The binder covered a patch of an anti-sigma factor antagonist from Micromonospora where an exposed strand edge ran beside a helix. It was a nanobody of 118 residues. Nothing here was measured: every structure and every effect on binding was computed.

Target sequence: MHTKPGQLLSTSVADLRITLTNIGGHLLRVSVAGEVDFATSDELRAALDAVLADLTGTPVEVDLAEVPFLDSSGVHALLDAYAGAADRDCRLVVANAQPVVRRVLEITGVLALLGLAPAGR

Starting nanobody: QVQLVESGGGLVRPGGSLRLSCAASGSIYRKYAMGWYRQAPGKQRELVARIDRGGSTEYADSVKGRFTISRDNAKNAVYLQMNSLKPEDTAVYYCNADRIVGAVIDYWGQGTQVTVSS

Here is the predicted structure of the unmutated complex.
């Protein structure tokens, strides 16, 4: 419910949406909704950079549950965010990747780096 | 750190008043437009009022003239003054902060219950 469509207020054309949730005061969950590809990966990178700029030492979980597609440009955006988090002493992991997205992360060799838990099989 | 905390909800009779408060982290307060949404059982969440960083306000038609949104820069807080409350105003009220940086970024508070009942 917290990431529902219809969060208006602006007329964005390529609707990648980011929802921030403070989990127990010790983890920032960054929930991404929408497809991450060449057309949207710069938007994802800019949003993650903006979120990280306000953090120091805060664990960050990038929640991919509502990302139905992510390609190599999306992987680059996540790696840039990982590096940016490290610069701020923030541990960044990804979570809840759908099967097709998880496969992309496996093929590109970044699954273990991003701390993704094994699929529940 | 990133944080929004609502307070001020409660039970009130029709025609009464309540003031909701939303305390925000300094970084959220400085960088985000702030607002209030509400959700009644079985209904979609809807905008109630929004105030941008420049102080421009927007209201849902159903609350115009009765509700006022304001901000207090010294306290990093946003308020919703709700007057002439009606049973139809009964809902969970959520503080929201939003910002566009490539993507739309938003943050939601935990919600505070407002009940308007005889």
């Amino acid at each position: 419910m917290h990431t529902k469509p219809g969060q208006l207020l602006s007329t964005s054309v390529a609707d990648l949406r980011i929802t921030l949730t403070n989990i127990g005061g010790h983890l920032l969950r960054v929930s991404v909704a929408g497809e991450v590809d060449f057309a949207t990966s710069d938007e994802l990178r800019a949003a993650l950079d903006a979120v990280l700029a306000d953090l120091t030492g805060t664990p960050v979980e990038v929640d991919l549950a509502e990302v139905p597609f992510l390609d190599s440009s999306g992987v680059h955006a996540l790696l840039d965010a990982y590096a940016g988090a490290a610069d701020r002493d923030c541990r960044l992991v990804v979570a809840n990747a759908q099967p097709v997205v998880r496969r992309v992360l496996e093929i590109t060799g970044v699954l273990a780096l991003l701390g993704l838990a094994p699929a529940g099989r | 750190q990133v944080q929004l905390v609502e307070s001020g909800g409660g039970l009130v009779r029709p025609g009464g008043s309540l003031r909701l408060s939303c305390a925000a982290s300094g970084s959220i307060y400085r960088k985000y437009a702030m607002g209030w949404y509400r959700q009644a059982p079985g209904k979609q969440r809807e905008l109630v009022a929004r105030i941008d960083r420049g102080g421009s306000t927007e209201y849902a038609d159903s609350v115009k003239g009765r509700f006022t949104i304001s901000r207090d820069n010294a306290k990093n807080a946003v308020y919703l003054q709700m007057n002439s409350l009606k049973p139809e105003d009964t809902a969970v009220y959520y503080c929201n902060a939003d910002r566009i940086v490539g993507a739309v970024i938003d943050y939601w508070g935990q919600g505070t219950q407002v009940t308007v009942s005889s």

Residues were numbered sequentially along each chain, not by an antibody scheme. In the starting model, the backbone of Val104 and Asp106 in the binder's CDR3 loop hydrogen-bonded to the target strand at Leu16, Ile18 and Leu20. In CDR1, Ser27 and Lys31 met target Asp54 on the helix. Each variant was made from the parent, meaning the best design so far, and compared with it.

The first variant combined Tyr32Lys in CDR1 with Gly102Ala in CDR3. Tyr32 had grazed target Leu20, and Gly102 had grazed target Glu43. The predicted verdict on the pair was greatly reduced binding. No reliable bound arrangement emerged, and neither swap could be blamed separately. The starting design remained the parent.

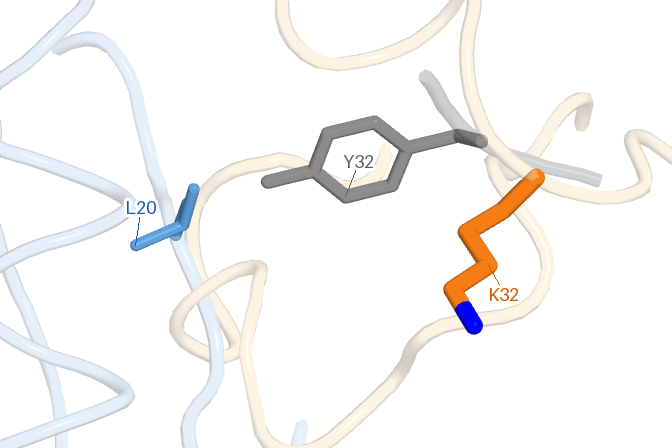
Tyr32Lys near target Leu20, laid onto the parent's pose, with the old side chain gray, the new one orange and the target's residues blue. Each close-up shows one of several predicted models, with close polar atoms joined by dashes; the discussion ignores those that don't recur across predictions.

Asp98Pro changed a CDR3 residue that had no lasting contact with the target. The model suggested that it left affinity far lower than before. The nanobody found no dependable placement, and the swap was dropped. Proline restricts the backbone and removes an amide hydrogen, so it may have distorted the base of the loop.

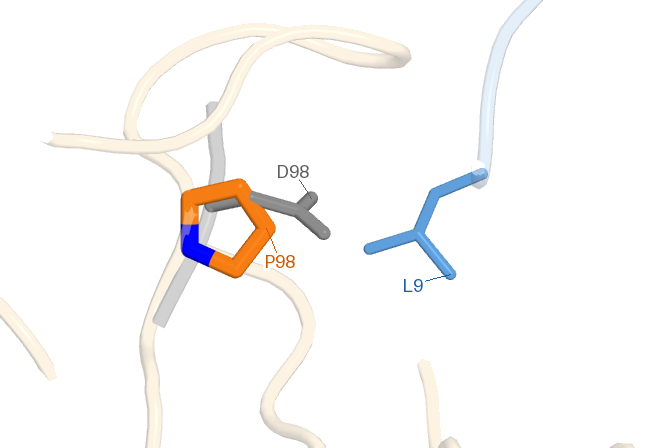
Asp98Pro laid onto the parent's pose, with target Leu9.

Arg50Ala in CDR2 came with Gly102Trp. Arg50 had no regular partner on the target, while Gly102 lay at the fringe of target Glu43. Relative to the parent, the pair made the predicted interaction much weaker. The complex was too uncertain to read. Tryptophan might have crowded the loop tip, but its effect was not separated from that of Arg50Ala.

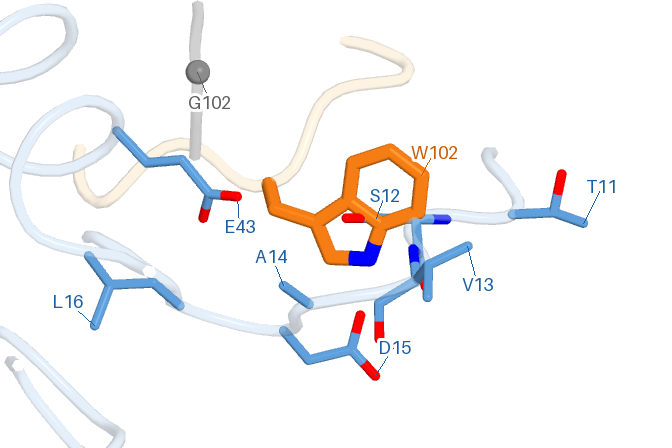
Gly102Trp laid onto the parent's pose, with target residues Thr11 to Leu16 and Glu43.

Gly102Phe and Ala103Leu enlarged neighbouring CDR3 residues, the first having brushed target Glu43 and the second having rested on target Leu16. When it came to this pair, modelled binding got much worse. No trustworthy contacts could be assigned. The turn may have lacked room for the added bulk, though either swap could have been responsible.

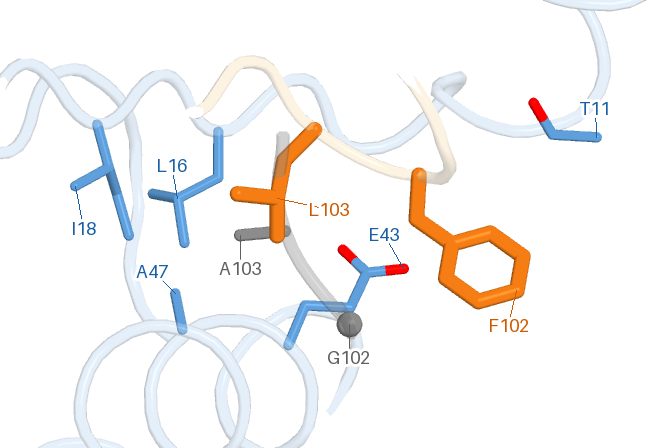
Gly102Phe and Ala103Leu with target Thr11, Leu16, Ile18, Glu43 and Ala47.

Ile105Thr altered a CDR3 side chain that sat between strand and helix, against target Ile18, Leu20 and Ala47. Per the model, binding moved sharply downward from the parent. The variant had no well-defined pose. Threonine is smaller and polar, and probably filled this hydrophobic groove poorly while bringing in a hydroxyl with no good partner.

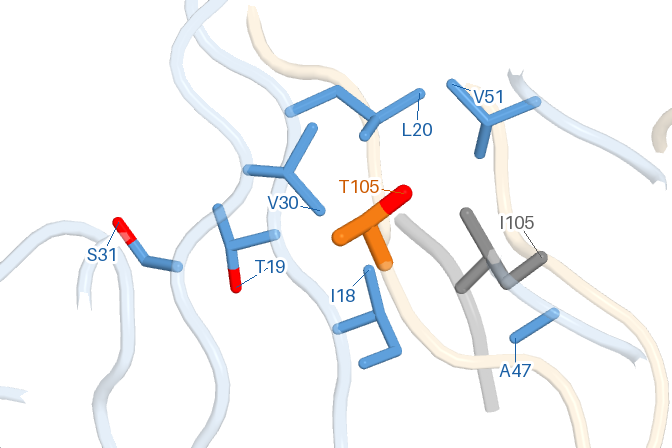
Ile105Thr laid onto the parent's pose, among target residues including Ile18, Leu20, Ala47 and Val51.

Gly102Ala was next paired with Tyr107Asp, also in CDR3. The glycine had skimmed target Glu43, and the tyrosine had lain against target Leu20. The prediction flagged this variant as probably far looser than the parent. With no settled complex and two changes at once, the cause stayed open.

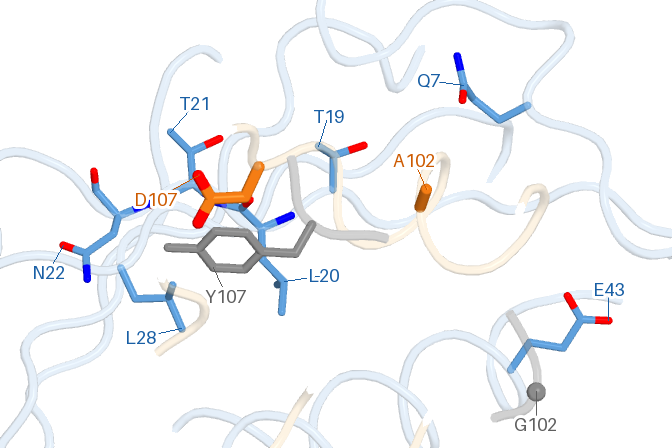
Gly102Ala and Tyr107Asp laid onto the parent's pose, with target residues including Leu20, Asn22 and Glu43.

Tyr107Asp was then tried alone, again replacing the ring on target Leu20. The computed verdict was greatly reduced binding. Once more no credible pose formed, so this swap was enough to cause a large loss without Gly102Ala. A short, charged side chain was likely a poor cover for leucine. The parent was still the starting design.

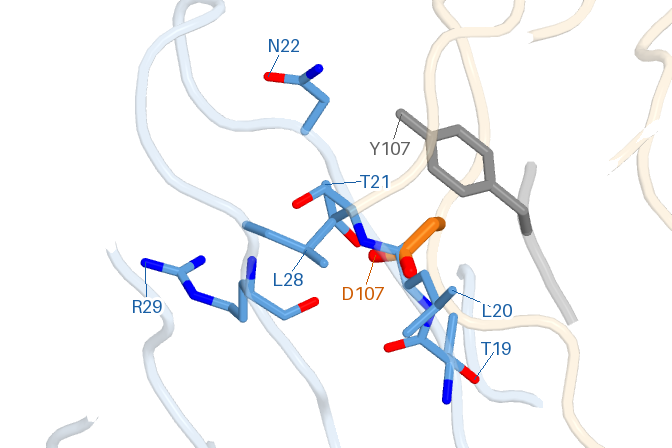
Tyr107Asp laid onto the parent's pose, with target residues including Leu20, Thr21, Asn22 and Leu28.

Val104Tyr and Asp106Glu changed the residues paired with the target strand. Val104 had made backbone hydrogen bonds to target Leu16 and Ile18, and Asp106 to target Ile18 and Leu20. The model suggested that the pair left affinity far higher than before. Those bonds persisted, while Tyr104 leaned on target Arg17 and Glu106 both touched and hydrogen-bonded to target Thr19. Longer side chains apparently added a grip across the strand, though their separate shares were unknown. This variant became the parent.

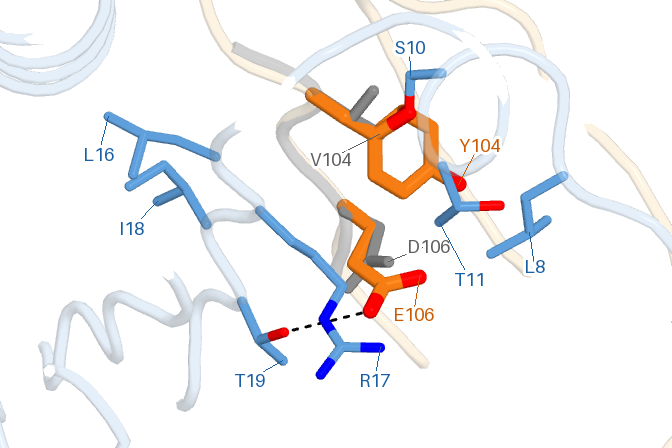
Val104Tyr and Asp106Glu with target residues including Leu16, Arg17, Ile18 and Thr19.

Tyr104Ile replaced the ring lying on target Arg17. Relative to the parent, it made the predicted interaction weaker. Ile104 kept the backbone bonds and still touched target Arg17, which binder Glu106 now reached too. The contacts alone did not explain the loss, but a flat ring may suit arginine better than a branched chain does. Tyr104 stayed.

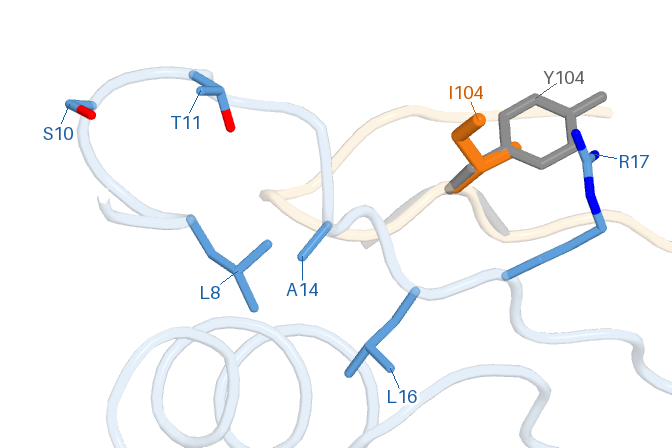
Tyr104Ile with target residues including Leu16 and Arg17.

Ile100Val shortened a CDR3 residue with no persistent target contact. When it came to this swap, expected binding stayed about where it was. The pose shifted, but Val100 likewise found no steady partner, so the missing methyl group seemed to matter little. The swap was not kept.

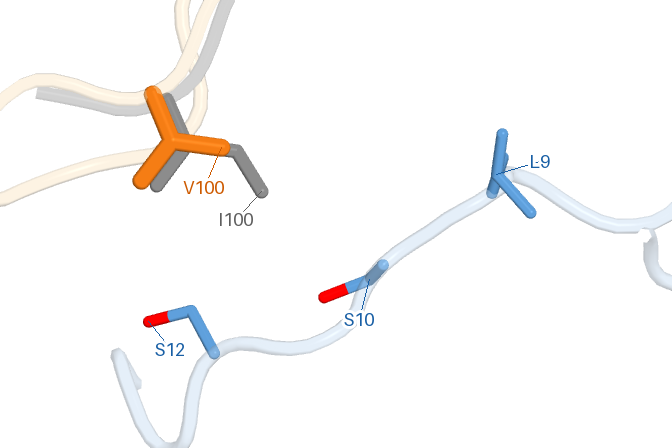
Ile100Val with target Leu9, Ser10 and Ser12.

Asp98Ala was combined with Ile100Val, at positions where the parent had no firm hold on the target. Per the model, binding moved neither clearly up nor down. Ala98 grazed target Leu8 and Val100 met target Val13, while binder Glu106 lost its hydrogen bond to target Thr19. The tolerance of alanine suggested that the earlier trouble at position 98 came from proline itself. Neither swap was carried forward.

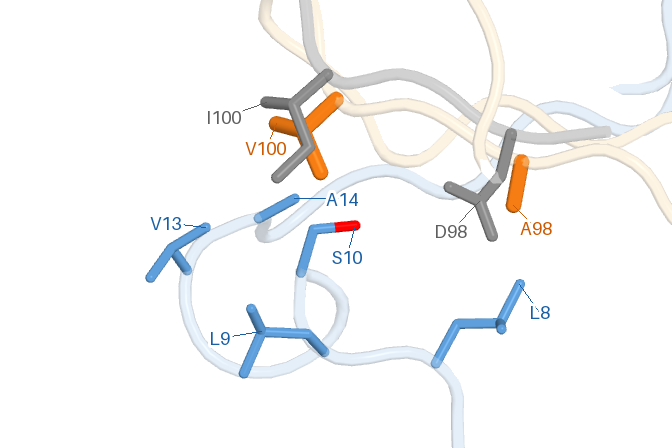
Asp98Ala and Ile100Val with target Leu8, Leu9, Ser10, Val13 and Ala14.

Tyr59Arg changed a CDR2 residue that had not engaged the target. The prediction flagged it as probably indistinguishable from the parent. Arg59 was also out of reach, which likely explained the result, although a backbone hydrogen bond appeared elsewhere between binder Val101 and target Ala47. The parent was retained.

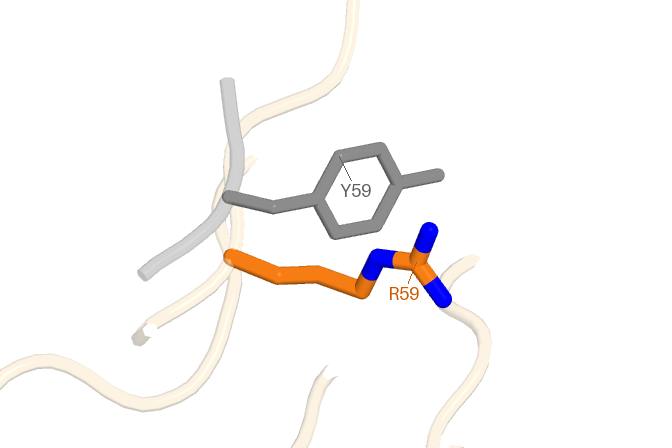
Tyr59Arg, with no target residue close enough to be drawn.

Tyr107Phe removed the hydroxyl from the ring on target Leu20. The predicted verdict was improved binding. Phe107 contacted target Leu20, Thr21 and Asn22, and the backbone bond from binder Val101 to target Ala47 appeared again. That bond had brought no clear gain with Tyr59Arg, so a less polar ring seemed the likelier reason. This variant became the parent.

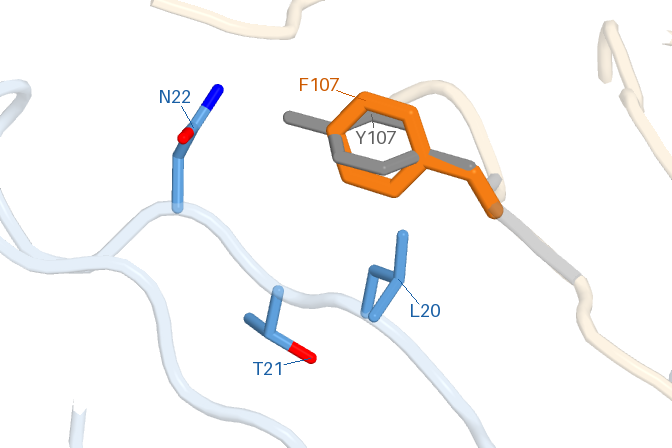
Tyr107Phe with target Leu20, Thr21 and Asn22.

Phe107Leu exchanged the ring spanning target Leu20, Thr21 and Asn22 for an aliphatic chain. The model suggested that it left affinity higher than before. Leu107 touched only target Leu20, and binder Glu106 lost its hydrogen bond to target Thr19, so the contacts did not account for the gain. Hydrophobic fit perhaps mattered more here than aromatic surface. Leu107 was carried into the new parent.

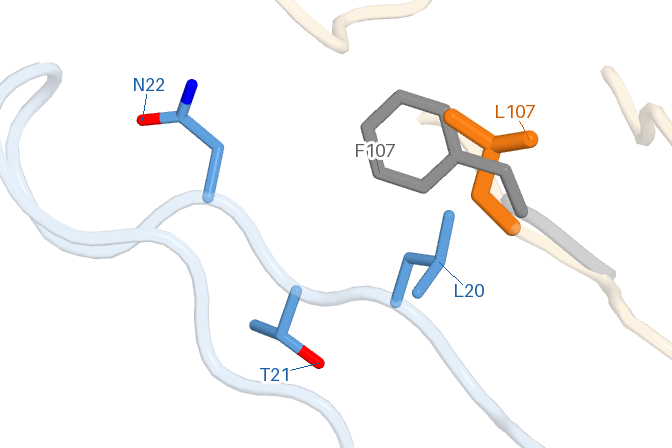
Phe107Leu with target Leu20, Thr21 and Asn22.

Arg50Lys and Asp98Asn made conservative changes to residues without stable target contacts. Relative to the parent, they made the modelled interaction neither appreciably stronger nor weaker. Lys50 only brushed target Pro5 and Gly6, and Asn98 remained unengaged. Both positions appeared peripheral, and the swaps were set aside.

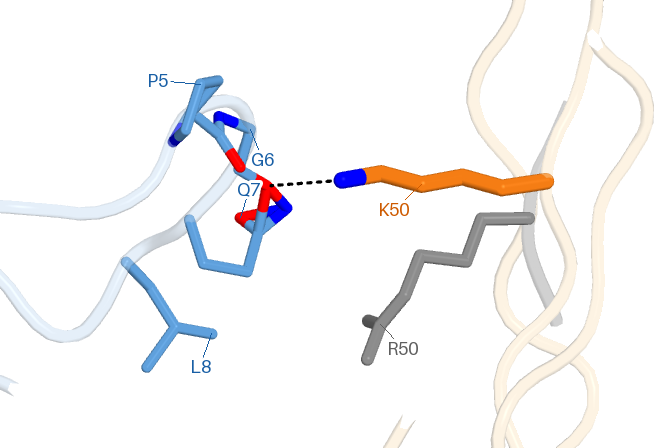
Arg50Lys with target Pro5, Gly6, Gln7 and Leu8.

Ala103Pro replaced the small CDR3 residue tucked against target Leu16 and Ile18. When it came to this swap, predicted binding got much worse. The nanobody shifted, putting Pro103 on target Ala46 and Ala47 in the helix. Binder Val101 lost its contact with target Ala46 and its backbone bond to Ala47, and binder Ser27 left target Asp54. New framework contacts, from Val2 to target Leu55 and Gln3 to target Asn22, evidently did not compensate. Proline probably bent the loop just ahead of the paired strand, and Ala103 was kept.

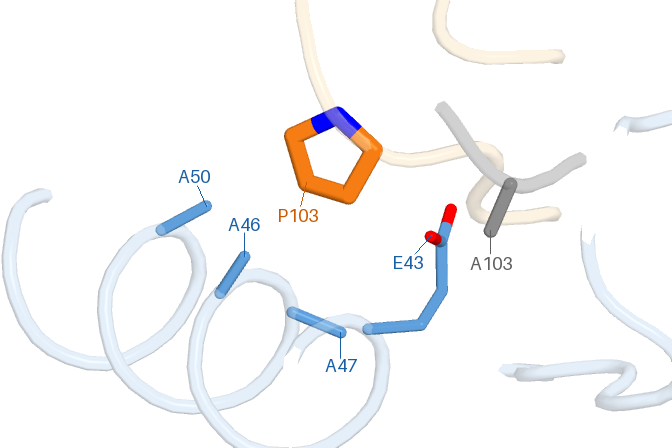
Ala103Pro with the parent laid onto the new pose, beside target Glu43, Ala46, Ala47 and Ala50.

Arg50Trp put a large ring in CDR2, where arginine had made no consistent contact. Per the model, binding moved neither notably up nor down. Trp50 also found no steady partner, and a new salt bridge from binder Asp98 to target Lys4 brought no evident benefit. Position 50 again seemed marginal, and the parent stood.

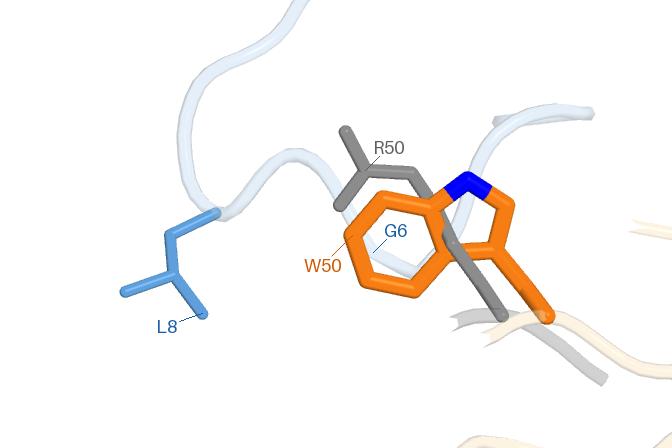
Arg50Trp with target Gly6 and Leu8.

The best design overall was the Phe107Leu variant, which differed from the start by Val104Tyr, Asp106Glu and Tyr107Leu. It was predicted to bind far better than the starting nanobody. In its confidently modelled interface, Glu106 also formed a salt bridge with target Arg17.

Final nanobody: QVQLVESGGGLVRPGGSLRLSCAASGSIYRKYAMGWYRQAPGKQRELVARIDRGGSTEYADSVKGRFTISRDNAKNAVYLQMNSLKPEDTAVYYCNADRIVGAYIELWGQGTQVTVSS

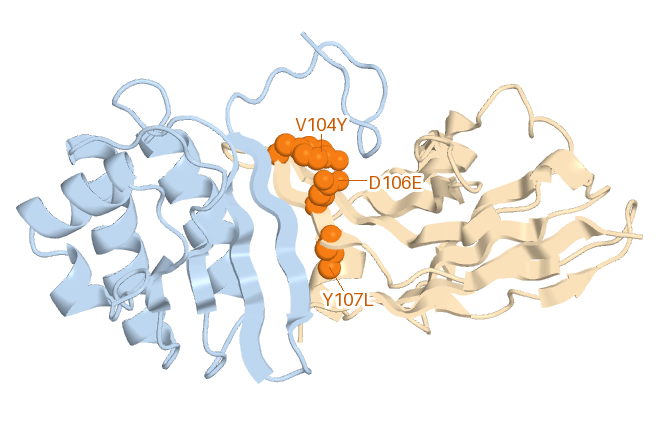
The whole final complex, with the target pale blue, the binder pale orange and the side chains that differ from the start as orange spheres.

The predictions favored a binder whose CDR3 backbone paired with target Leu16, Ile18 and Leu20, with binder positions 103 to 107 carrying the interface. They favored a small alanine at 103, tyrosine at 104 over target Arg17, isoleucine at 105 in the hydrophobic groove, and a nonpolar residue at 107 on target Leu20, with leucine ahead of phenylalanine and tyrosine. Glutamate at 106 suited target Arg17 and Thr19, although it was never tested alone. Binder Val101, Ser27 and Lys31 held the helix but were not varied, while most swaps at 50, 59, 98 and 100 changed little. The predictions argued against proline at 98 or 103, threonine at 105 and aspartate at 107. Gly102 also looked safest left alone, since every variant replacing it fared much worse, though always alongside another swap.